# Mutating a nanobody against a bacterial GyrI-like domain-containing protein

The starting design is a 119-residue nanobody (VHH) that rests all three CDR loops on a bacterial GyrI-like domain-containing protein. All structures and outcomes here are computed predictions, untested by experiment.

Target sequence: MYLRMEECAQREWVGMKMHMSFATNQTRELWQRFMPKKGELQPKNDLLFSIERYPNDFFQSFDPTREFEKWAAVEVVESTSIPNGMAKLTSPAGMYAVFLHKGTPEEGPKTYGYIFETWLPASGYQLDHRPHFAVMGERYSNHDPNSEEEIWIPVKNRATPL

Starting design: QVQLVESGGGLVQAGGSLRLSCAASGYLGSIYMMGWYRQAPGKERELVAGIRRLGNSTYYADSVKGRFTISRDNAKNTVYLQMNSLKPEDTAVYYCAALFRFYSEYDYWGQGTQVTVSS

The predicted pose of the binder on its target:
Amino acid sequence: MYLRMEECAQREWVGMKMHMSFATNQTRELWQRFMPKKGELQPKNDLLFSIERYPNDFFQSFDPTREFEKWAAVEVVESTSIPNGMAKLTSPAGMYAVFLHKGTPEEGPKTYGYIFETWLPASGYQLDHRPHFAVMGERYSNHDPNSEEEIWIPVKNRATPL
Amino acid sequence: QVQLVESGGGLVQAGGSLRLSCAASGYLGSIYMMGWYRQAPGKERELVAGIRRLGNSTYYADSVKGRFTISRDNAKNTVYLQMNSLKPEDTAVYYCAALFRFYSEYDYWGQGTQVTVSS
């Protein structure tokens, strides 16, 4: 469900990353590696972030084997130290379309289908080349049908046709 | 909940053809794509063909381009893989899959059907 448009300042994360594709998705493996080491971090807040960095033109063609970068991370202040085996990611400032996912993780595909196949095409916006992310806060639970998380999609106004 | 049932595998001579079918039951409205994977003994599973749920965009691995064709019948919730000019290296278990955009642990997989191409 669409919630709002939001302008955000630059954001800093520390976490773990893996390269993967839609055809060979390793998100479960990434989180299984990250969660035991989360306690080594000094997060700015209590949120967990699931983040995607796509190459340029990633969405211009249908190639489910093309790789992107996936992160499991927490938000940090800029000067934070980076534990062994982790990395830092900076998201530039910009505009986001924010959506609510309510339900278990197995219902998440409906939310992403709505965003990319219904909302975005009708919205007058286009994707901006910045990280995509989901925000998992205190209302998030893996096994609770009332679980909530926010999905943040980086957008900009559509380019004027020639 | 989605279930996928493959059929159409078997033994065929090199140069022959087979048509695989994947019948889906349950709701597919949130699926990003349907695809056919294969796994030969001792090798990793690979995507050989895919078709996007919305629109007609298709994907083919280089090893099967020009020989395999993926298609679907939305009225029957069925996806097909037409395999022509079969080679011994096409021998594998073929799996139908329904993939989501993200949340791969919730993708649906069929049981697999054996394709054997004799020389």
């Amino acid at each position: 469900m669409y919630l709002r448009m939001e302008e955000c300042a630059q954001r800093e994360w520390v976490g773990m990353k893996m390269h993967m594709s839609f055809a060979t998705n390793q998100t479960r493996e990434l989180w299984q590696r990250f969660m035991p080491k989360k306690g080594e971090l000094q997060p700015k807040n209590d949120l967990l972030f699931s983040i995607e960095r796509y190459p340029n033109d990633f969405f211009q063609s249908f190639d489910p084997t093309r790789e992107f970068e996936k992160w499991a991370a927490v938000e940090v202040v800029e000067s934070t130290s980076i534990p062994n085996g982790m990395a830092k990611l900076t998201s530039p400032a910009g505009m986001y379309a924010v959506f609510l996912h309510k339900g278990t993780p197995e219902e998440g595909p409906k939310t992403y289908g709505y965003i990319f196949e219904t909302w975005l095409p009708a919205s007058g916006y286009q994707l901006d080349h910045r990280p995509h992310f989901a925000v998992m806060g205190e209302r998030y639970s893996n096994h609770d049908p009332n679980s909530e998380e926010e999905i943040w999609i980086p957008v900009k106004n559509r380019a004027t046709p020639l | 909940q989605v279930q996928l049932v493959e059929s159409g595998g078997g033994l065929v001579q090199a140069g022959g053809s087979l048509r695989l079918s994947c019948a889906a039951s349950g709701y597919l409205g949130s699926i990003y794509m349907m695809g056919w994977y294969r796994q030969a003994p001792g090798k990793e599973r690979e995507l050989v063909a895919g078709i996007r749920r919305l629109g007609n965009s298709t994907y083919y691995a280089d090893s099967v381009k020009g020989r395999f064709t993926i298609s679907r019948d939305n009225a029957k919730n069925t996806v097909y893989l037409q395999m022509n000019s079969l080679k011994p290296e096409d021998t594998a278990v073929y799996y139908c899959a329904a993939l989501f955009r993200f949340y791969s642990e919730y993708d649906y997989w069929g049981q697999g059907t054996q394709v054997t191409v004799s020389s």

Numbering is sequential along each chain and follows no antibody scheme. Binder Y32, M33, R52, S57 and Y59 gather around F62 in a target loop, while framework residues Y37 and L47 meet target A23. Binder Y27, S30, R53 and L54 lie along a helical stretch of the target, from P109 to E117. CDR3 spans this helical region and the target's F22 and N25. Each step is compared with the baseline, the best design up to that point.

## Step 1: E105Y

E105Y in CDR3 is predicted to diminish binding, so the starting design remains the baseline. The glutamate only grazes target R28, whereas the tyrosine lies against target P105. Contacts form elsewhere too, but binder L54 leaves target E117 and binder Y59 leaves target D63. Fitting in the ring may disturb the wider interface.

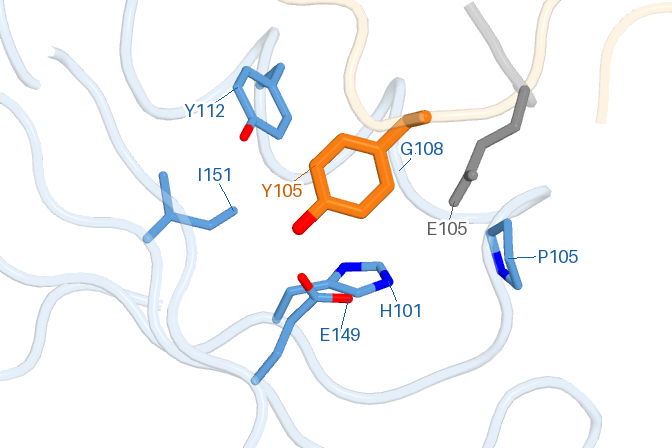
E105Y near target P105, Y112 and E149, with the old binder laid onto the new pose (old side chain gray, new one orange, target residues blue). In every panel, a dashed line is a polar contact in that particular model; some don't hold up in repeat predictions, and the text doesn't count them.

## Step 2: Y27Q and F100W

With Y27Q in CDR1 and F100W in CDR3, predicted affinity falls, and neither is kept. Glutamine gives up the tyrosine's packing against target K110, while tryptophan touches target P109 just as phenylalanine does. The salt bridge from binder R53 to target E117 also disappears. Either mutation could be responsible.

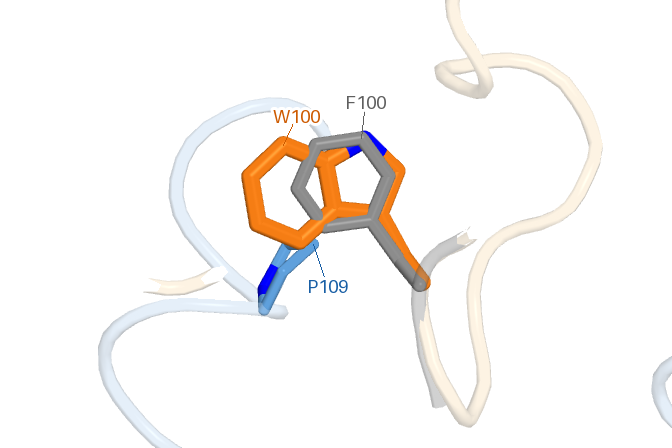
F100W beside target P109.

## Step 3: R101W

The CDR3 mutation R101W is predicted to boost binding and enters the baseline. Arginine lies against target F22 and F116. Tryptophan covers the target's helical Y112, G113, F116 and E117 and hydrogen-bonds to E117, which also gains a salt bridge from binder R52. The benefit could come from the ring's fit, or from removing a charged side chain from aromatic surroundings.

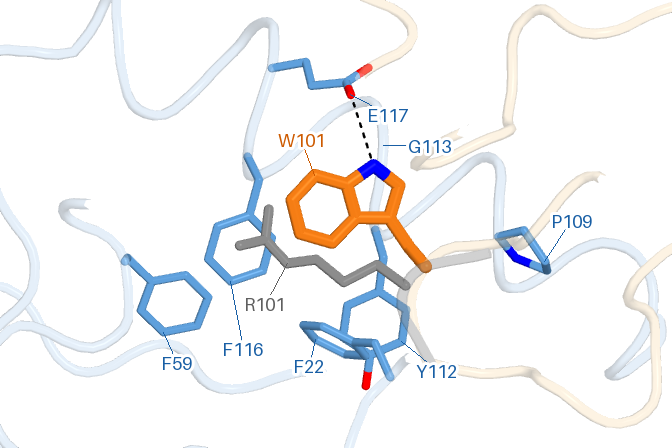
R101W among target F22, Y112, G113, F116 and E117.

## Step 4: W101T and F102D

Combining W101T and F102D in CDR3 gives a far poorer predicted binder, and the baseline stands. Threonine trades the tryptophan's helix contacts for target F22. Aspartate retains target Y112 but loses the phenylalanine's contacts with target F22 and F116. A carboxylate is costly to strip of water, so this aromatic patch plausibly suits it badly, although the pairing prevents a firm assignment.

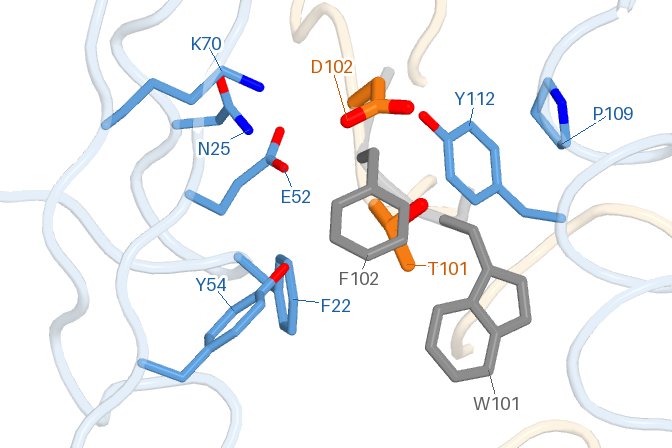
W101T and F102D near target F22, E52, P109 and Y112.

## Step 5: Y59S

Predicted affinity falls sharply with Y59S in CDR2, which is discarded. Tyrosine stretches along target loop residues F62, D63, P64 and T65, but serine reaches only F62 and P64. Both side chains carry a hydroxyl, so the broad ring is probably what matters.

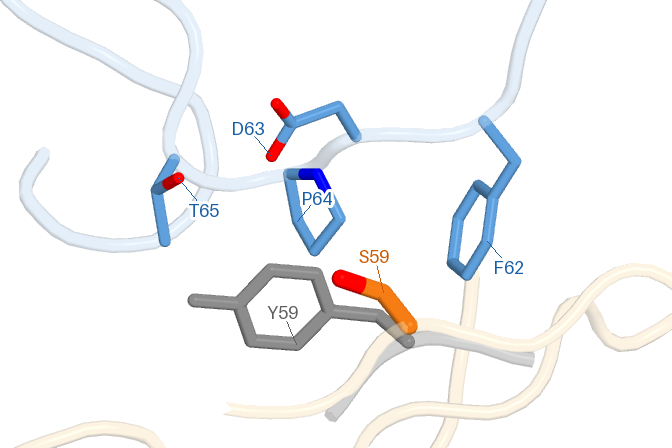
Y59S beside target F62, D63, P64 and T65.

## Step 6: R52K

R52K in CDR2 leaves predicted binding about the same and is not adopted. Lysine preserves the packing against target F62 but lacks the arginine's salt bridge to target E117. That bridge therefore seems to add little, perhaps because binder R53 already pairs with the same glutamate.

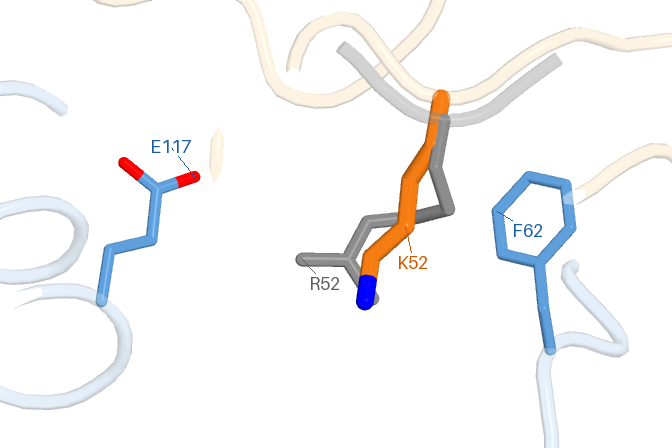
R52K with target F62 and E117.

## Step 7: W101G

W101G is expected neither to help nor to hurt appreciably, and tryptophan stays in the baseline. Glycine loses the contacts with target Y112, G113, F116 and E117, and its backbone instead hydrogen-bonds to target N25. The contacts do not readily explain this tolerance. It suggests that step 3 owes more to removing arginine than to adding tryptophan, or that a more flexible loop compensates.

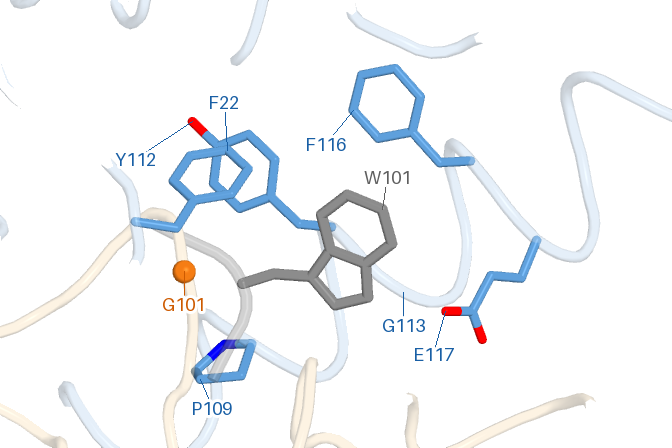
W101G near target Y112, G113, F116 and E117.

## Step 8: T58F

Predicted affinity holds steady with T58F in CDR2, so the baseline is unchanged. Threonine and phenylalanine both merely brush target F62. The added hydrophobic surface apparently finds nothing to cover.

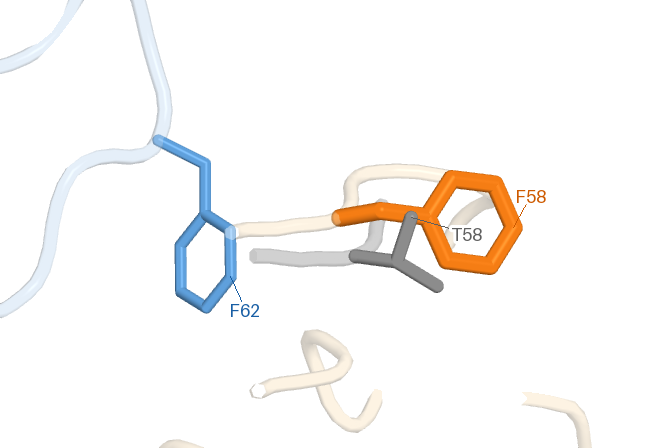
T58F near target F62.

## Step 9: I51S and L99Y

Together, I51S in CDR2 and L99Y in CDR3 are predicted to diminish binding greatly, and both are dropped. Position 51 has little contact with target F62 in either form. Tyrosine 99 packs against target F22 and A23, which leucine only skims, and hydrogen-bonds to the A23 backbone. However, binder R52, Y59 and Y103 lose their respective contacts with target E117, D63 and P109. The tyrosine may displace the binder, or serine may remove hydrophobic support beneath CDR2.

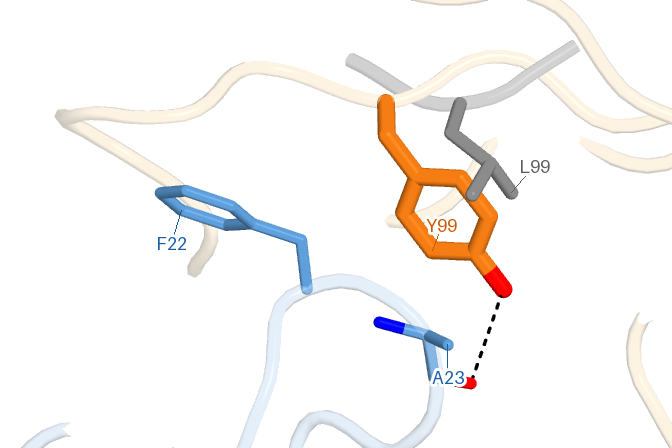
L99Y beside target F22 and A23.

## Step 10: S104G

S104G in CDR3 yields a comparable predicted binder and is not carried forward. Serine packs against target N25 and hydrogen-bonds to it, while glycine hardly reaches it. This polar contact appears dispensable, possibly because water can serve as an equally good partner.

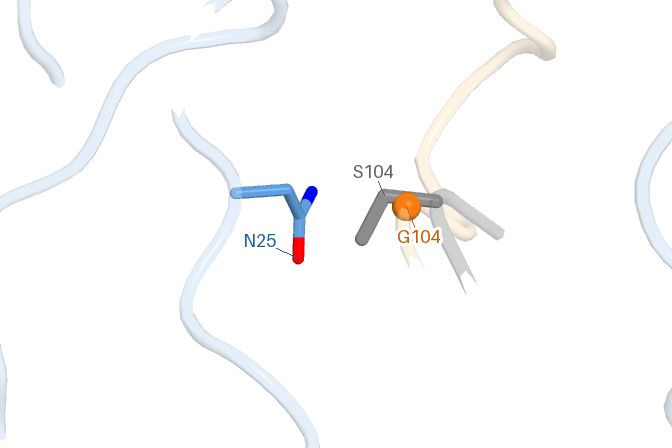
S104G beside target N25.

## Step 11: Y32Q and Y103F

Pairing Y32Q in CDR1 with Y103F in CDR3 is expected to hurt, leaving the baseline in place. Glutamine abandons the tyrosine's contacts with target F22 and F62. At position 103, packing against target P105, G108, P109 and Y112 gives way to glancing contacts. Target E117 also loses its salt bridge with binder R53 and its hydrogen bond with binder W101. The missing ring at 32 and the missing hydroxyl at 103 are both plausible causes.

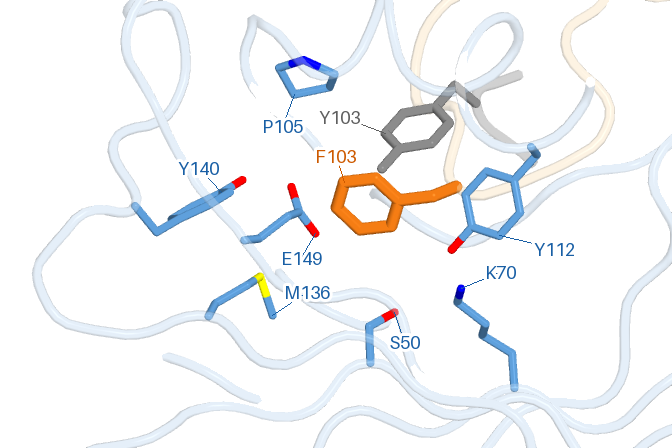
Y103F among target K70, P105, Y112 and E149.

## Step 12: F100L and Y106D

Predicted affinity rises with F100L and Y106D in CDR3, and both join the baseline. Leucine maintains the contact with target P109, which binder W101 now reaches too. Aspartate gives up the tyrosine's packing against target P105 and E106, remaining only at the edge of E106. The loop also rearranges, moving binder Y103 toward target F22 and E52. Smaller side chains may let CDR3 settle more favorably, but neither mutation can be credited alone.

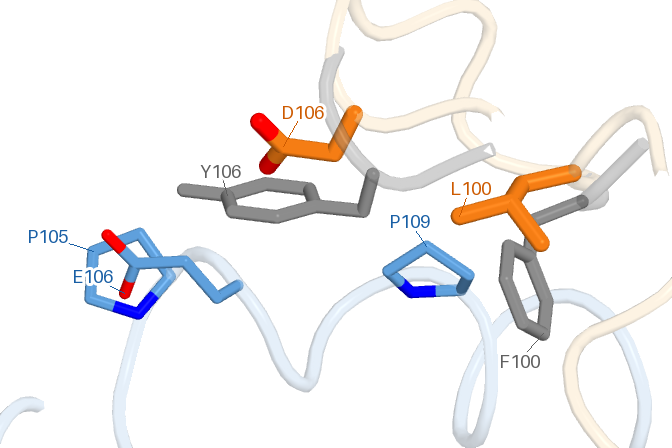
F100L and Y106D near target P105, E106 and P109.

## Step 13: M33K and Y103L

M33K in CDR1 with Y103L in CDR3 makes a much poorer predicted binder, which is set aside. In the baseline, methionine rests against target F62 and P64. The tyrosine contacts target F22, E52, Y54 and F68 and hydrogen-bonds to Y54. The variant cannot be placed reliably on the target, so its contacts are unknown. A charge beside the nonpolar F62 and P64, loss of the tyrosine's interactions, or both could account for the result.

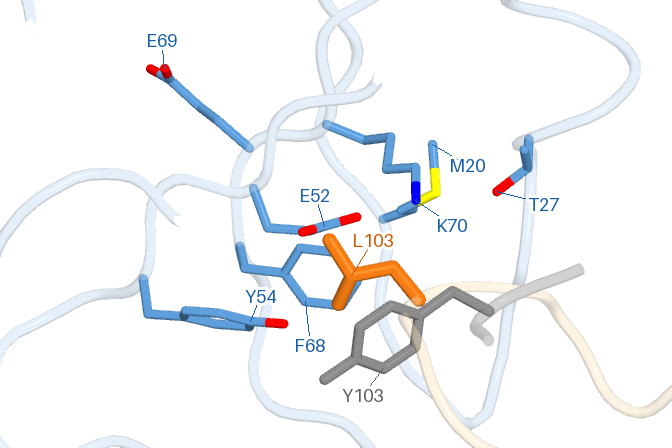
Y103L near target T27, E52, Y54 and F68, with the variant laid onto the earlier design's pose.

## Step 14: S104N and D107N

The CDR3 mutations S104N and D107N make little difference to predicted binding, and neither is retained. Position 104 exchanges a backbone hydrogen bond to target N25 for packing against target T27. Position 107 stays peripheral, grazing target N25 before and target F22 after. Such modest exchanges may simply balance.

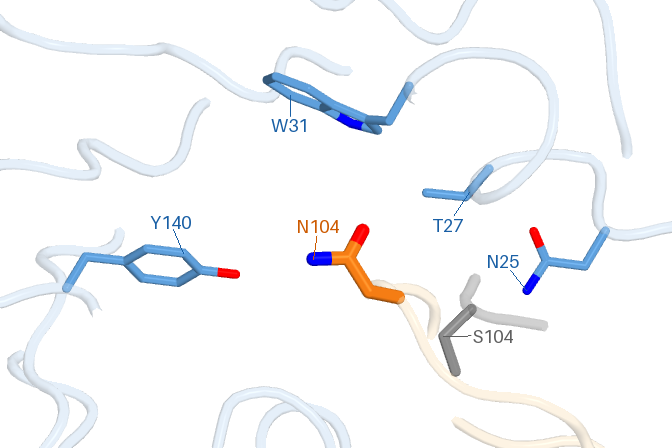
S104N near target N25, T27, W31 and Y140.

## Step 15: F102G and E105S

F102G and E105S in CDR3 are predicted to boost binding and form the new baseline. Glycine relinquishes the phenylalanine's packing against target G108, P109 and Y112, keeping just a trace of contact with Y112. Serine replaces the glutamate's salt bridge and other contacts at target R28 with packing against target E106 and P109. Meanwhile, binder S104 hydrogen-bonds to the backbone of target P105, and binder W101 gains target F22. The pair may let a slimmer, more flexible loop approach the helix differently.

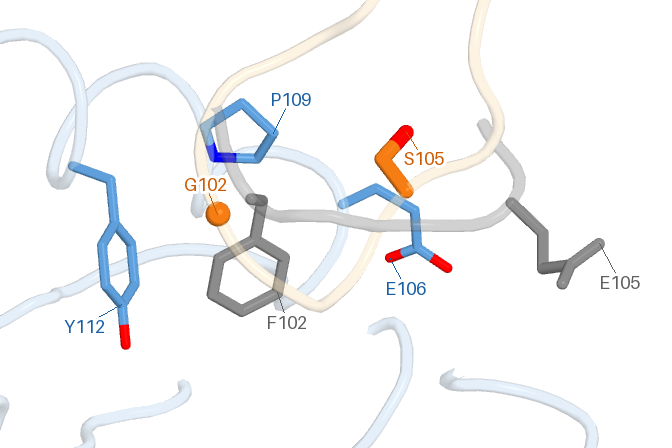
F102G and E105S near target E106, P109 and Y112, with the old binder laid onto the new pose.

## Step 16: S30N

S30N in CDR1 lowers predicted affinity and is not kept. Both residues touch target P109, but asparagine packs against target K110 where serine hydrogen-bonds to its backbone. Binder W101 also loses target F22. The shorter serine probably fits this close approach to the helix better.

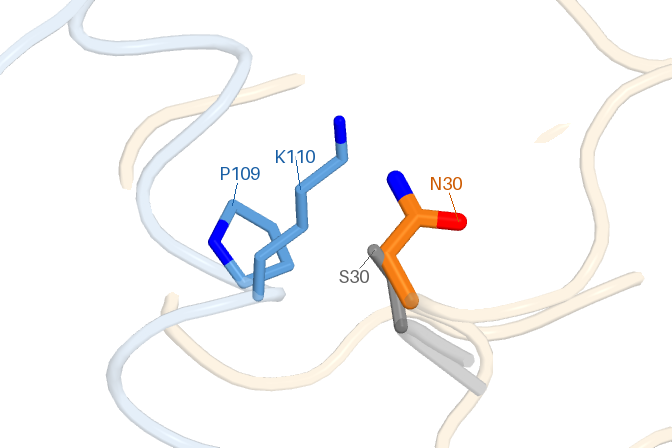
S30N beside target P109 and K110.

## The resulting design and what the target favors

The best design is the baseline from step 15, carrying F100L, R101W, F102G, E105S and Y106D, all in CDR3. It is a far better predicted binder than the start, and its interface is modelled with confidence.

Final sequence: QVQLVESGGGLVQAGGSLRLSCAASGYLGSIYMMGWYRQAPGKERELVAGIRRLGNSTYYADSVKGRFTISRDNAKNTVYLQMNSLKPEDTAVYYCAALLWGYSSDDYWGQGTQVTVSS

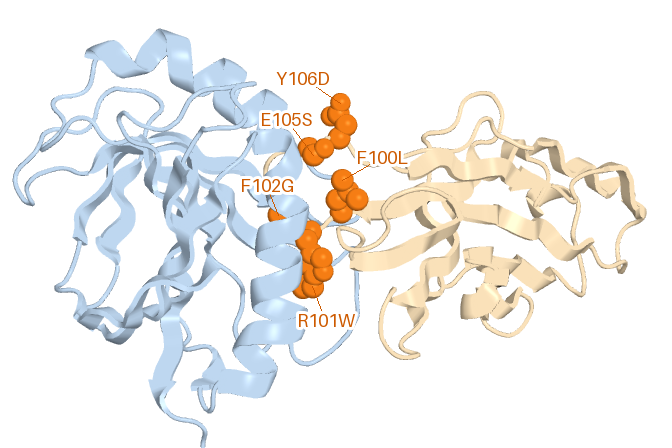
The whole final complex, with the target pale blue, the binder pale orange and side chains that differ from the start as orange spheres.

The predictions favor aromatic and nonpolar cover over the target's F22 and its loop from F62 to T65. The evidence is clearest for the ring of binder Y59. Binder Y32 and M33 also seem worth preserving, as does Y103 in CDR3, although each is changed only alongside another mutation.

Along the target's helical stretch, the favored binder places Y27 against K110, a small hydrogen-bonding S30 at the K110 backbone and a positive R53 opposite E117. Binder W101 covers much of this surface, yet glycine does about as well where tested, so avoiding arginine may matter more than bulk.

Elsewhere in CDR3, paired mutations point toward smaller residues: leucine at 100, glycine at 102, serine at 105 and aspartate at 106, which ends up in a salt bridge with target R28. The predictions argue against tyrosine at 105 and, less certainly, against larger rings at 99 and 100, serine at 51, and charges at 33 or 102 that would face the target's nonpolar patches.